# Fitting a minibinder to CbiX, substitution by substitution

A protein surface that mixes bulky hydrocarbons, exposed backbone and charged side chains poses an awkward chemical problem. A binder has to shield the oily parts from water without leaving the polar groups short of partners. This site on CbiX, a sirohydrochlorin cobaltochelatase from Betaproteobacteria, presented all of these features across its helices and loops.

Target sequence: MPLDRDAIVLFAHGSRGARWSEPLLRLQAELLRSHPDLAVPIAYLELQPPTLEESLAALAASGKRRIAVAPVFWARGGHILDDLPGILAAFRQRCPDAEVQVLPVLSELPGITSFLAQAIAGMDAG

Starting minibinder, 72 residues: SKIELYEEFLEEAKENPNEETMDNLFLALLDALDYLKELSESGGSGEAKKEKKELKKIIKEMIEILIKAAKN

Modelled complex:
Amino acid sequence: MPLDRDAIVLFAHGSRGARWSEPLLRLQAELLRSHPDLAVPIAYLELQPPTLEESLAALAASGKRRIAVAPVFWARGGHILDDLPGILAAFRQRCPDAEVQVLPVLSELPGITSFLAQAIAGMDAG
Amino acid sequence: SKIELYEEFLEEAKENPNEETMDNLFLALLDALDYLKELSESGGSGEAKKEKKELKKIIKEMIEILIKAAKN
């Protein structure tokens, strides 16, 4: 099923360890597997490139116009609430032909409670 | 080992519960669920069954912490 997006940026904190990146790469691969035409870059708030600003600029330069930002943050926090509006405002001013929308944080995703409940039930069944 | 790595993420989330440790814990949970699937497909050696049981306890605790954190 095609999405109403031509790009989804997986937006994470950034970290020092390579092991933190493996689940992000797996998530990226799953999105690409189910939606092979989707651009799914990984971008970071800090500590490592690319930044969200850089990733959004690159997507717009490559012709992507309907961009979603998927925060890989469990709950709403200061960084998500404080920094993101400025980043998006600057992007919209620079690339007015592109649309950017922020998806819910992980704990607010539709189906997350059902996913976790099913996982718990699987632990007890074994 | 993967179990030791998951325990490190779990311990960090318990000792220093904050935005970053919860995000890391969720990513560790995703990896742990995939690892559990791999162990279940690999067969039933005694070592694999013991590791699988331990992993299930860790995953359950990860989920409990994440659910509690989401309510706050």

All structures and outcomes here were predicted by computation, and none was measured in the lab.

In the starting model, the binder's second helix lay against target W20, P23 and R26 and the loop carrying F73 and W74. Its third helix also met W74, along with the target helix bearing L116, I120 and M123. At each step, a script made substitutions in the best design so far, called the reference.

## Step 1: E12D

E12D on the binder left predicted binding flat against the reference. The substitution shortened an acidic side chain on the first helix while keeping its charge. Neither version made steady contact with the target, and the starting design remained the reference.

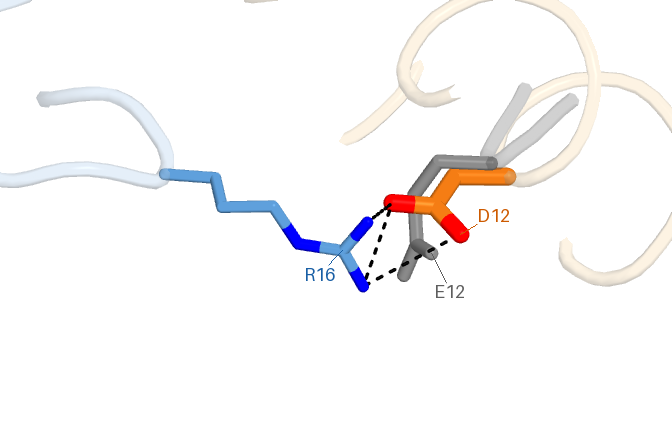
Binder E12D near target R16, with the old side chain in gray, the new one in orange and the target in blue. The close-ups each come from a single predicted structure, whose polar contacts are dashed; a bond that most other predictions lack is treated as absent in the text.

## Step 2: E20K/D23S/L66N

Computationally, the binder carrying E20K/D23S/L66N bound comparably to the reference. Binder K20 reached target H13, while S23 and N66 preserved their predecessors' hydrogen bonds with target W74.

Around target W20, binder L5 gained contact as N24 and L27 lost it. Gains and losses may have cancelled, and none of the substitutions was kept.

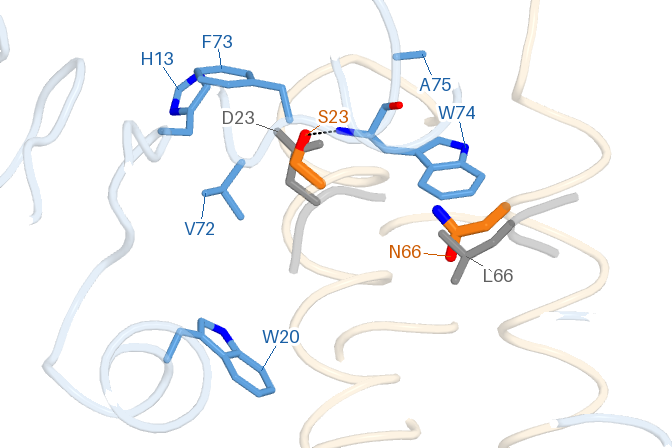
Binder D23S and L66N with target H13, W20 and V72 through A75.

## Step 3: D23S/N24V

There was reason to expect that D23S/N24V made binding stronger. On the binder's second helix, S23 hydrogen-bonded to the backbone of target V72 as well as W74. Next door, valine replaced a polar amide against target W20, plausibly a better match for that broad aromatic ring.

Binder E12 also gained a salt bridge to target R16, and binder D31 no longer sat close to the like charge of target E22, although binder D34 lost its salt bridge to target R26. Neither substitution was tested alone, so the pair shared the credit and entered the reference together.

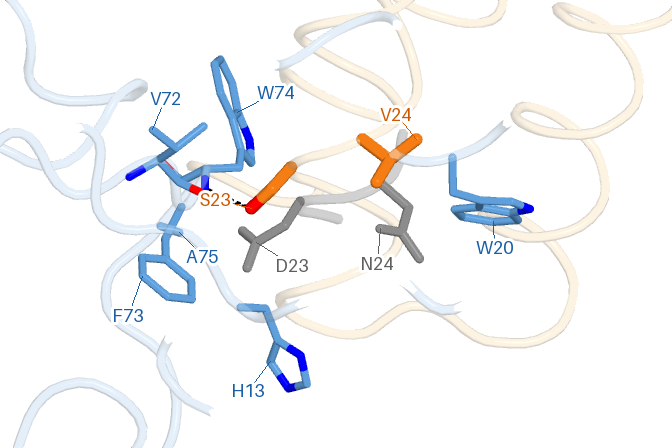
Binder D23S/N24V beside target H13, W20 and V72 through A75.

## Step 4: V24N/I63V/L66I

V24N/I63V/L66I sent predicted binding far below that of the reference. Beforehand, binder V24 had rested on target W20, while third-helix I63 had met target L116, A119 and I120, and binder L66 had lain against target W74.

The variant could not be placed reliably, so its contacts were unknown. Restoring an amide, trimming a hydrophobic side chain or moving a branch closer to the backbone could each have spoiled the fit. All were discarded.

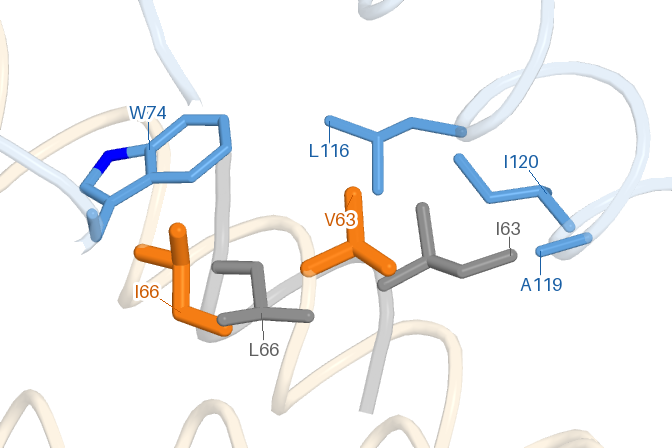
Binder I63V and L66I with target W74, L116, A119 and I120.

## Step 5: L27F/L66I

In the calculations, the binder carrying L27F/L66I bound much less favorably than the reference. Binder L27 had nestled among the target's P23, L24, L27 and V72, where a rigid phenyl ring may have been too large.

No trustworthy bound arrangement emerged to check that idea. L66I had also been present in the previous step and was just as plausible a cause. The reference stayed unchanged.

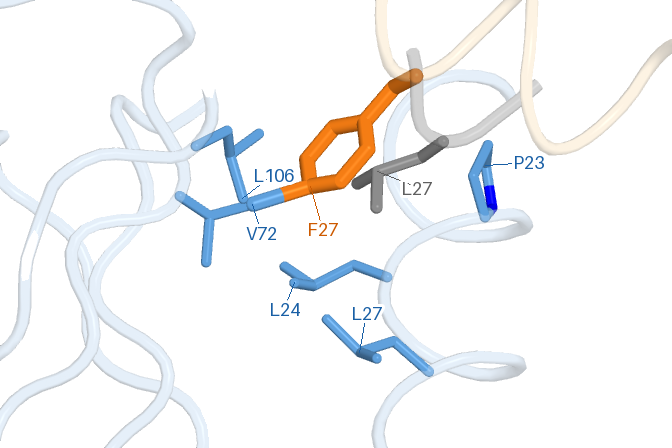
Binder L27F among the target's P23, L24, L27, V72 and L106.

## Step 6: F9M

The model gave reason to expect stronger binding from F9M. Phenylalanine on the binder's first helix had touched target W20 and P23, whereas methionine touched only W20. Binder L5, Y6 and A28 now joined it against that tryptophan, while E12 and T21 withdrew and S23 lost its hydrogen bond to target V72.

Methionine is hydrophobic but more flexible than phenylalanine, which may have let the helices settle more comfortably around the ring. F9M was carried forward.

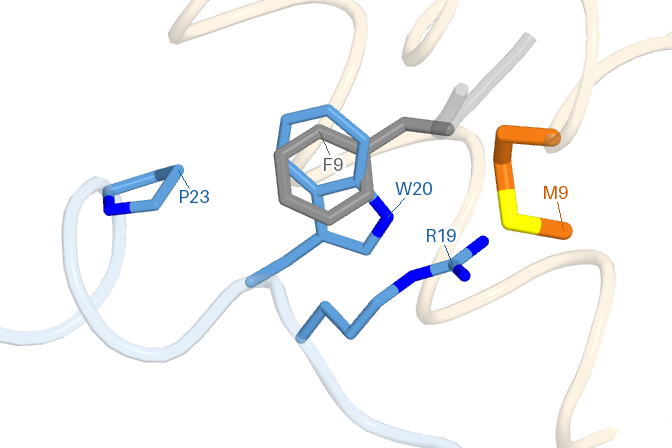
Binder F9M beside target R19, W20 and P23.

## Step 7: L5A/M22L/L66R

With L5A/M22L/L66R, predicted binding fell steeply relative to the reference. Binder A5 still reached target W20, but L22 only grazed target W74, against which methionine had packed. Binder R66 kept contact with W74 and hydrogen-bonded to its backbone, bringing a charge into a largely oily neighborhood.

The binder shifted, and its S23 lost both contact with target F73 and the hydrogen bond to W74. A disturbed grip on this loop was a likely explanation, and the set was dropped.

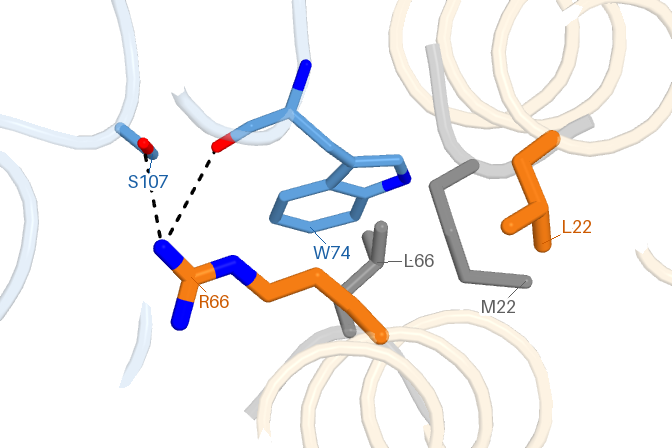
Binder L66R and M22L with target W74 and S107.

## Step 8: D31Q/K52N

Computationally, the D31Q/K52N binder compared unfavorably with the reference. On the second helix, D31 had touched target W20 and P23 and formed a salt bridge with target R26. Neutral glutamine retained only the P23 contact.

Binder position 52 had no lasting contact with the target in either form. That pointed toward D31Q as the cause, although an indirect effect of K52N remained possible. Neither was kept.

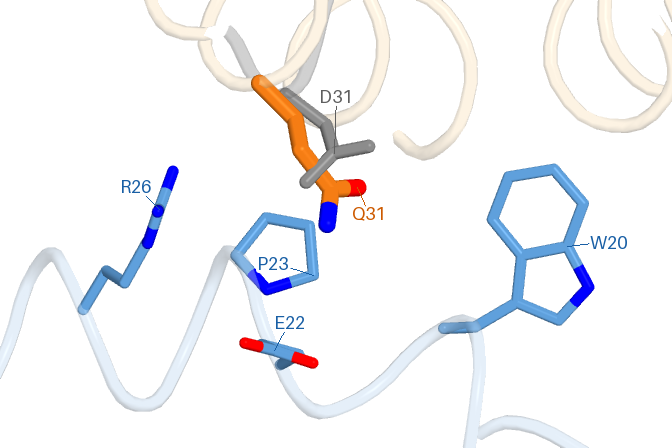
Binder D31Q near target W20, E22, P23 and R26.

## Step 9: E12Q/E19Q/A70G

E12Q/E19Q/A70G was expected to weaken binding. Binder E19 had lain along target G77, G78 and I80, hydrogen-bonding to the G78 backbone. Glutamine bonded to the backbone of target A75 instead, touching F73 and I80.

In the binder's terminal loop, A70G removed a methyl group that had rested on target W74, leaving only a glancing contact. Binder position 12 had no steady partner before or after. Lost packing, added flexibility or altered charge might have contributed, and the reference stood.

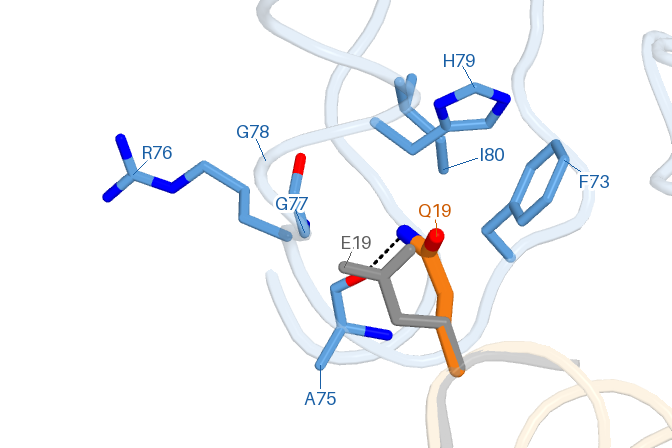
Binder E19Q with target F73 and A75 through I80.

## Step 10: E20K/A69F

E20K/A69F on the binder raised predicted binding above the reference. Binder K20, early in the second helix, kept the contact with target H13 and added a salt bridge to target E46, an acid that the old glutamate could not have paired with in this way.

At the end of the third helix, A69 had scarcely reached target W74, while the larger phenylalanine packed against target A75. Either the charge pairing or the extra packing could have helped, and both substitutions were carried forward.

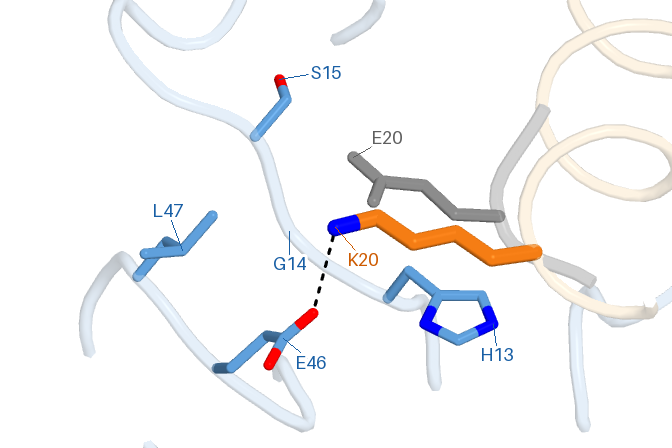
Binder E20K with target H13, G14, S15, E46 and L47.

## Step 11: M9F/L66I

As modelled, the binder carrying M9F/L66I bound far less favorably than the reference. Binder M9 had packed against target W20, and binder L66 against target W74, but the variant's position was too uncertain to describe new contacts.

Restoring phenylalanine undid an earlier gain, and L66I again accompanied a large loss. Isoleucine's branch near the backbone may have suited this helical position poorly, though it was never tested alone. The variant was set aside.

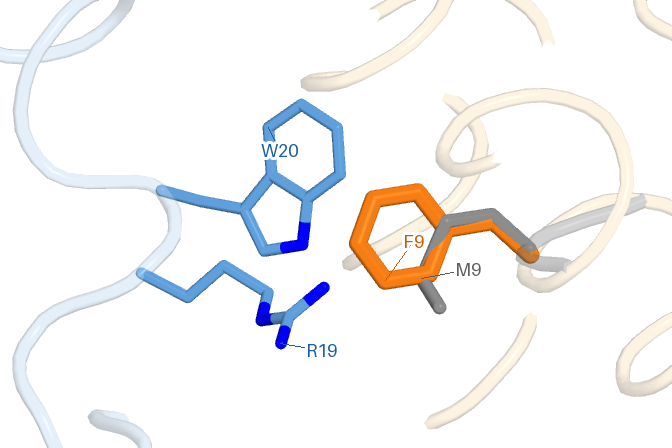
Binder M9F near target R19 and W20, with the variant superimposed on the earlier design's pose.

## Step 12: S23L/S40N/I67A

There was reason to expect much weaker binding from S23L/S40N/I67A. Binder S23 had sat against target F73 and hydrogen-bonded to the W74 backbone, a role that leucine's bulky, nonpolar side chain could not fill. I67A cut back a side chain that had met target L116, while binder S40 had lacked a steady partner.

Crowding at the loop and lost helix packing were both plausible, but there was no dependable model of the complex to distinguish them. Nothing was retained.

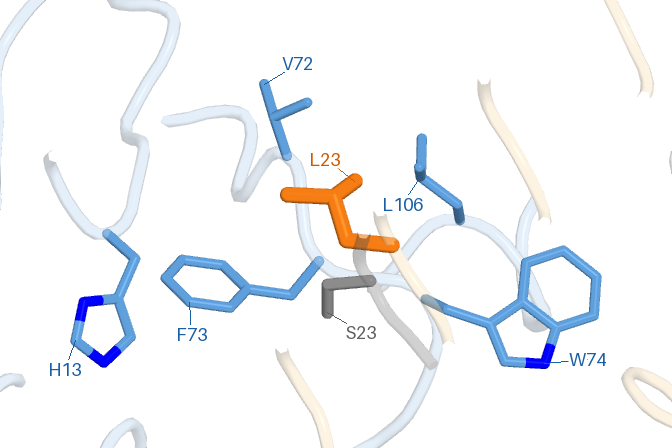
Binder S23L among target H13, V72, F73, W74 and L106.

## Step 13: Y6F/K20E

Y6F/K20E pushed predicted binding sharply down from the reference. Binder E20 still touched target H13, but the salt bridge to E46 was gone. Without its hydroxyl, binder residue 6 lost steady contact with target W20, and binder L27 and A28 also came away from that ring.

The loss could therefore have arisen from the charge reversal, the looser packing or both. The reference kept Y6 and K20.

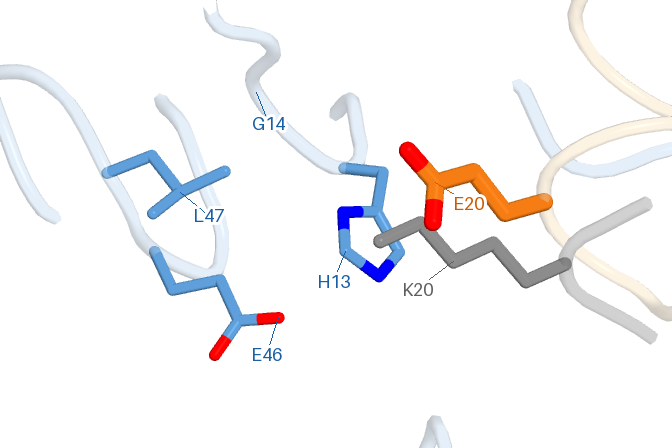
Binder K20E beside target H13, G14, E46 and L47.

## Step 14: I63A/I67L/A70I

Computationally, the binder carrying I63A/I67L/A70I bound more favorably than the reference. The smaller A63 gave up target L116 but still touched I120. Binder L67 kept target L116 and added T113, while binder I70 reached both of those residues as well as target W74.

In effect, hydrophobic bulk moved toward the end of the third helix and the loop beyond, where it may have better filled the space between the target's loop and helix. The substitutions entered the reference as a group, with their separate contributions unknown.

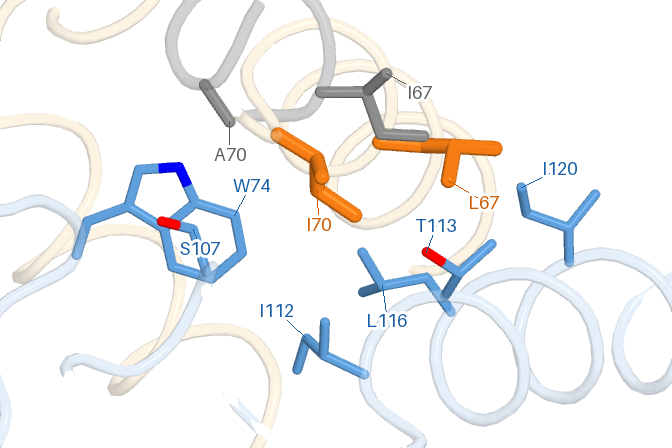
Binder A70I and I67L with target W74, S107, I112, T113, L116 and I120.

## Step 15: L27V

L27V was expected to make binding neither stronger nor weaker. The shorter side chain on the second helix still met target P23 and L24 but no longer reached W20 or V72.

New contacts elsewhere, including binder L5 against target P23 and a hydrogen bond from binder E8 to target W20, may have compensated. Leucine stayed in the reference.

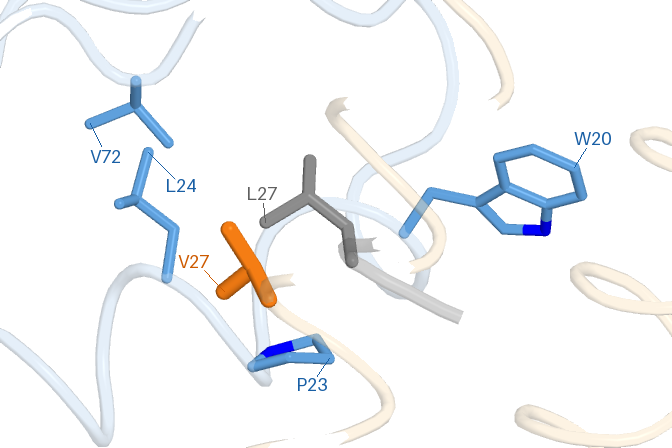
Binder L27V with target W20, P23, L24 and V72.

## Step 16: E54Q

With E54Q on the binder, predicted binding was level with the reference. This third-helix position did not steadily engage the target as either an acid or an amide, consistent with its charge mattering little. The substitution was not adopted.

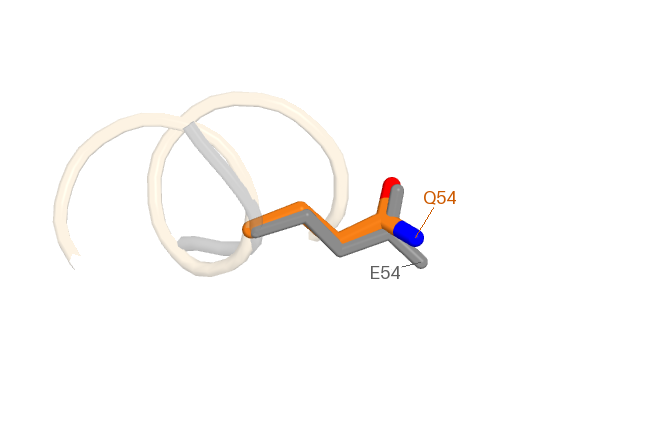
Binder E54Q, with no target residue near enough to be drawn.

## Step 17: E19D/K71Q

In the calculations, the binder carrying E19D/K71Q bound about as well as the reference. Binder D19 kept the hydrogen bonds to target H13 and the W74 backbone and added one to the A75 backbone. Binder position 71 made no steady contact either way.

Meanwhile, binder K20 lost its salt bridge to target E46, and binder S23 lost its hydrogen bond to target W74. The polar network seemed to have rearranged without a net gain, and the reference was retained.

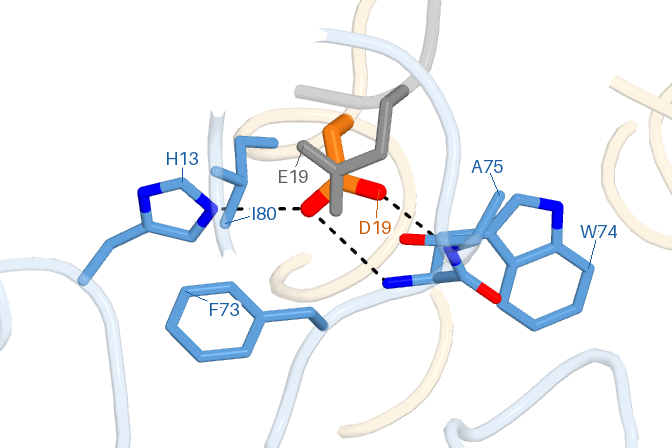
Binder E19D with target H13, F73, W74, A75 and I80.

## The final design and what this target wants

The best design came from step 14 and carried F9M/E20K/D23S/N24V/I63A/I67L/A69F/A70I. Its predicted binding was far better than that of the starting design, and its interface was modelled with confidence.

Final sequence: SKIELYEEMLEEAKENPNEKTMSVLFLALLDALDYLKELSESGGSGEAKKEKKELKKIIKEMAEILLKFIKN

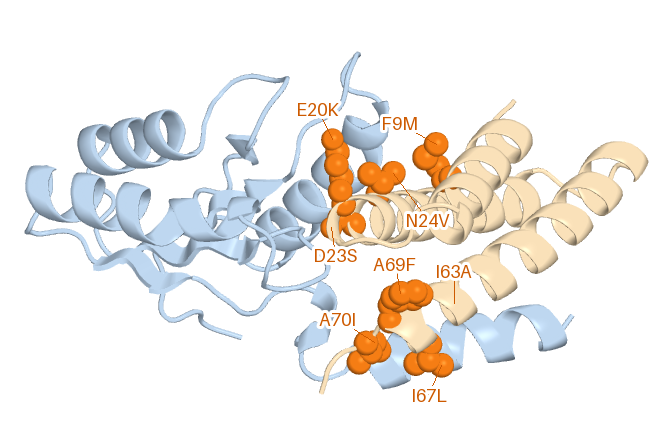
The whole final complex, with the target in pale blue, the binder in pale orange and side chains that differ from the start as orange spheres.

The predictions favored a binder that surrounded target W20 and W74 with well-fitting hydrophobic side chains. Binder L5, Y6, M9, V24, L27 and A28 gathered around W20, where flexible methionine in place of phenylalanine was the one gain traced to a single substitution. Binder M22, F26, L66 and I70 covered W74. Along the neighboring target helix, the preferred combination was a small residue at binder position 63 with larger aliphatic ones at 67 and 70.

The favored polar contacts came from an acid at binder position 19 and a small hydrogen-bonding residue at 23, both facing the target's loop backbone. Lysine at binder position 20 complemented target E46, although that salt bridge could be traded for other contacts, and acids on the second helix complemented target R26.

The predictions argued against isoleucine or arginine at binder position 66, added bulk at 23 or 27, neutral amides at 19 or 31, and cutting back 67 or 70. Each of those warnings came from combined substitutions, so the individual causes remained uncertain. Conservative changes at binder positions 12 and 54, which lacked steady target contacts when tested, offered no predicted benefit.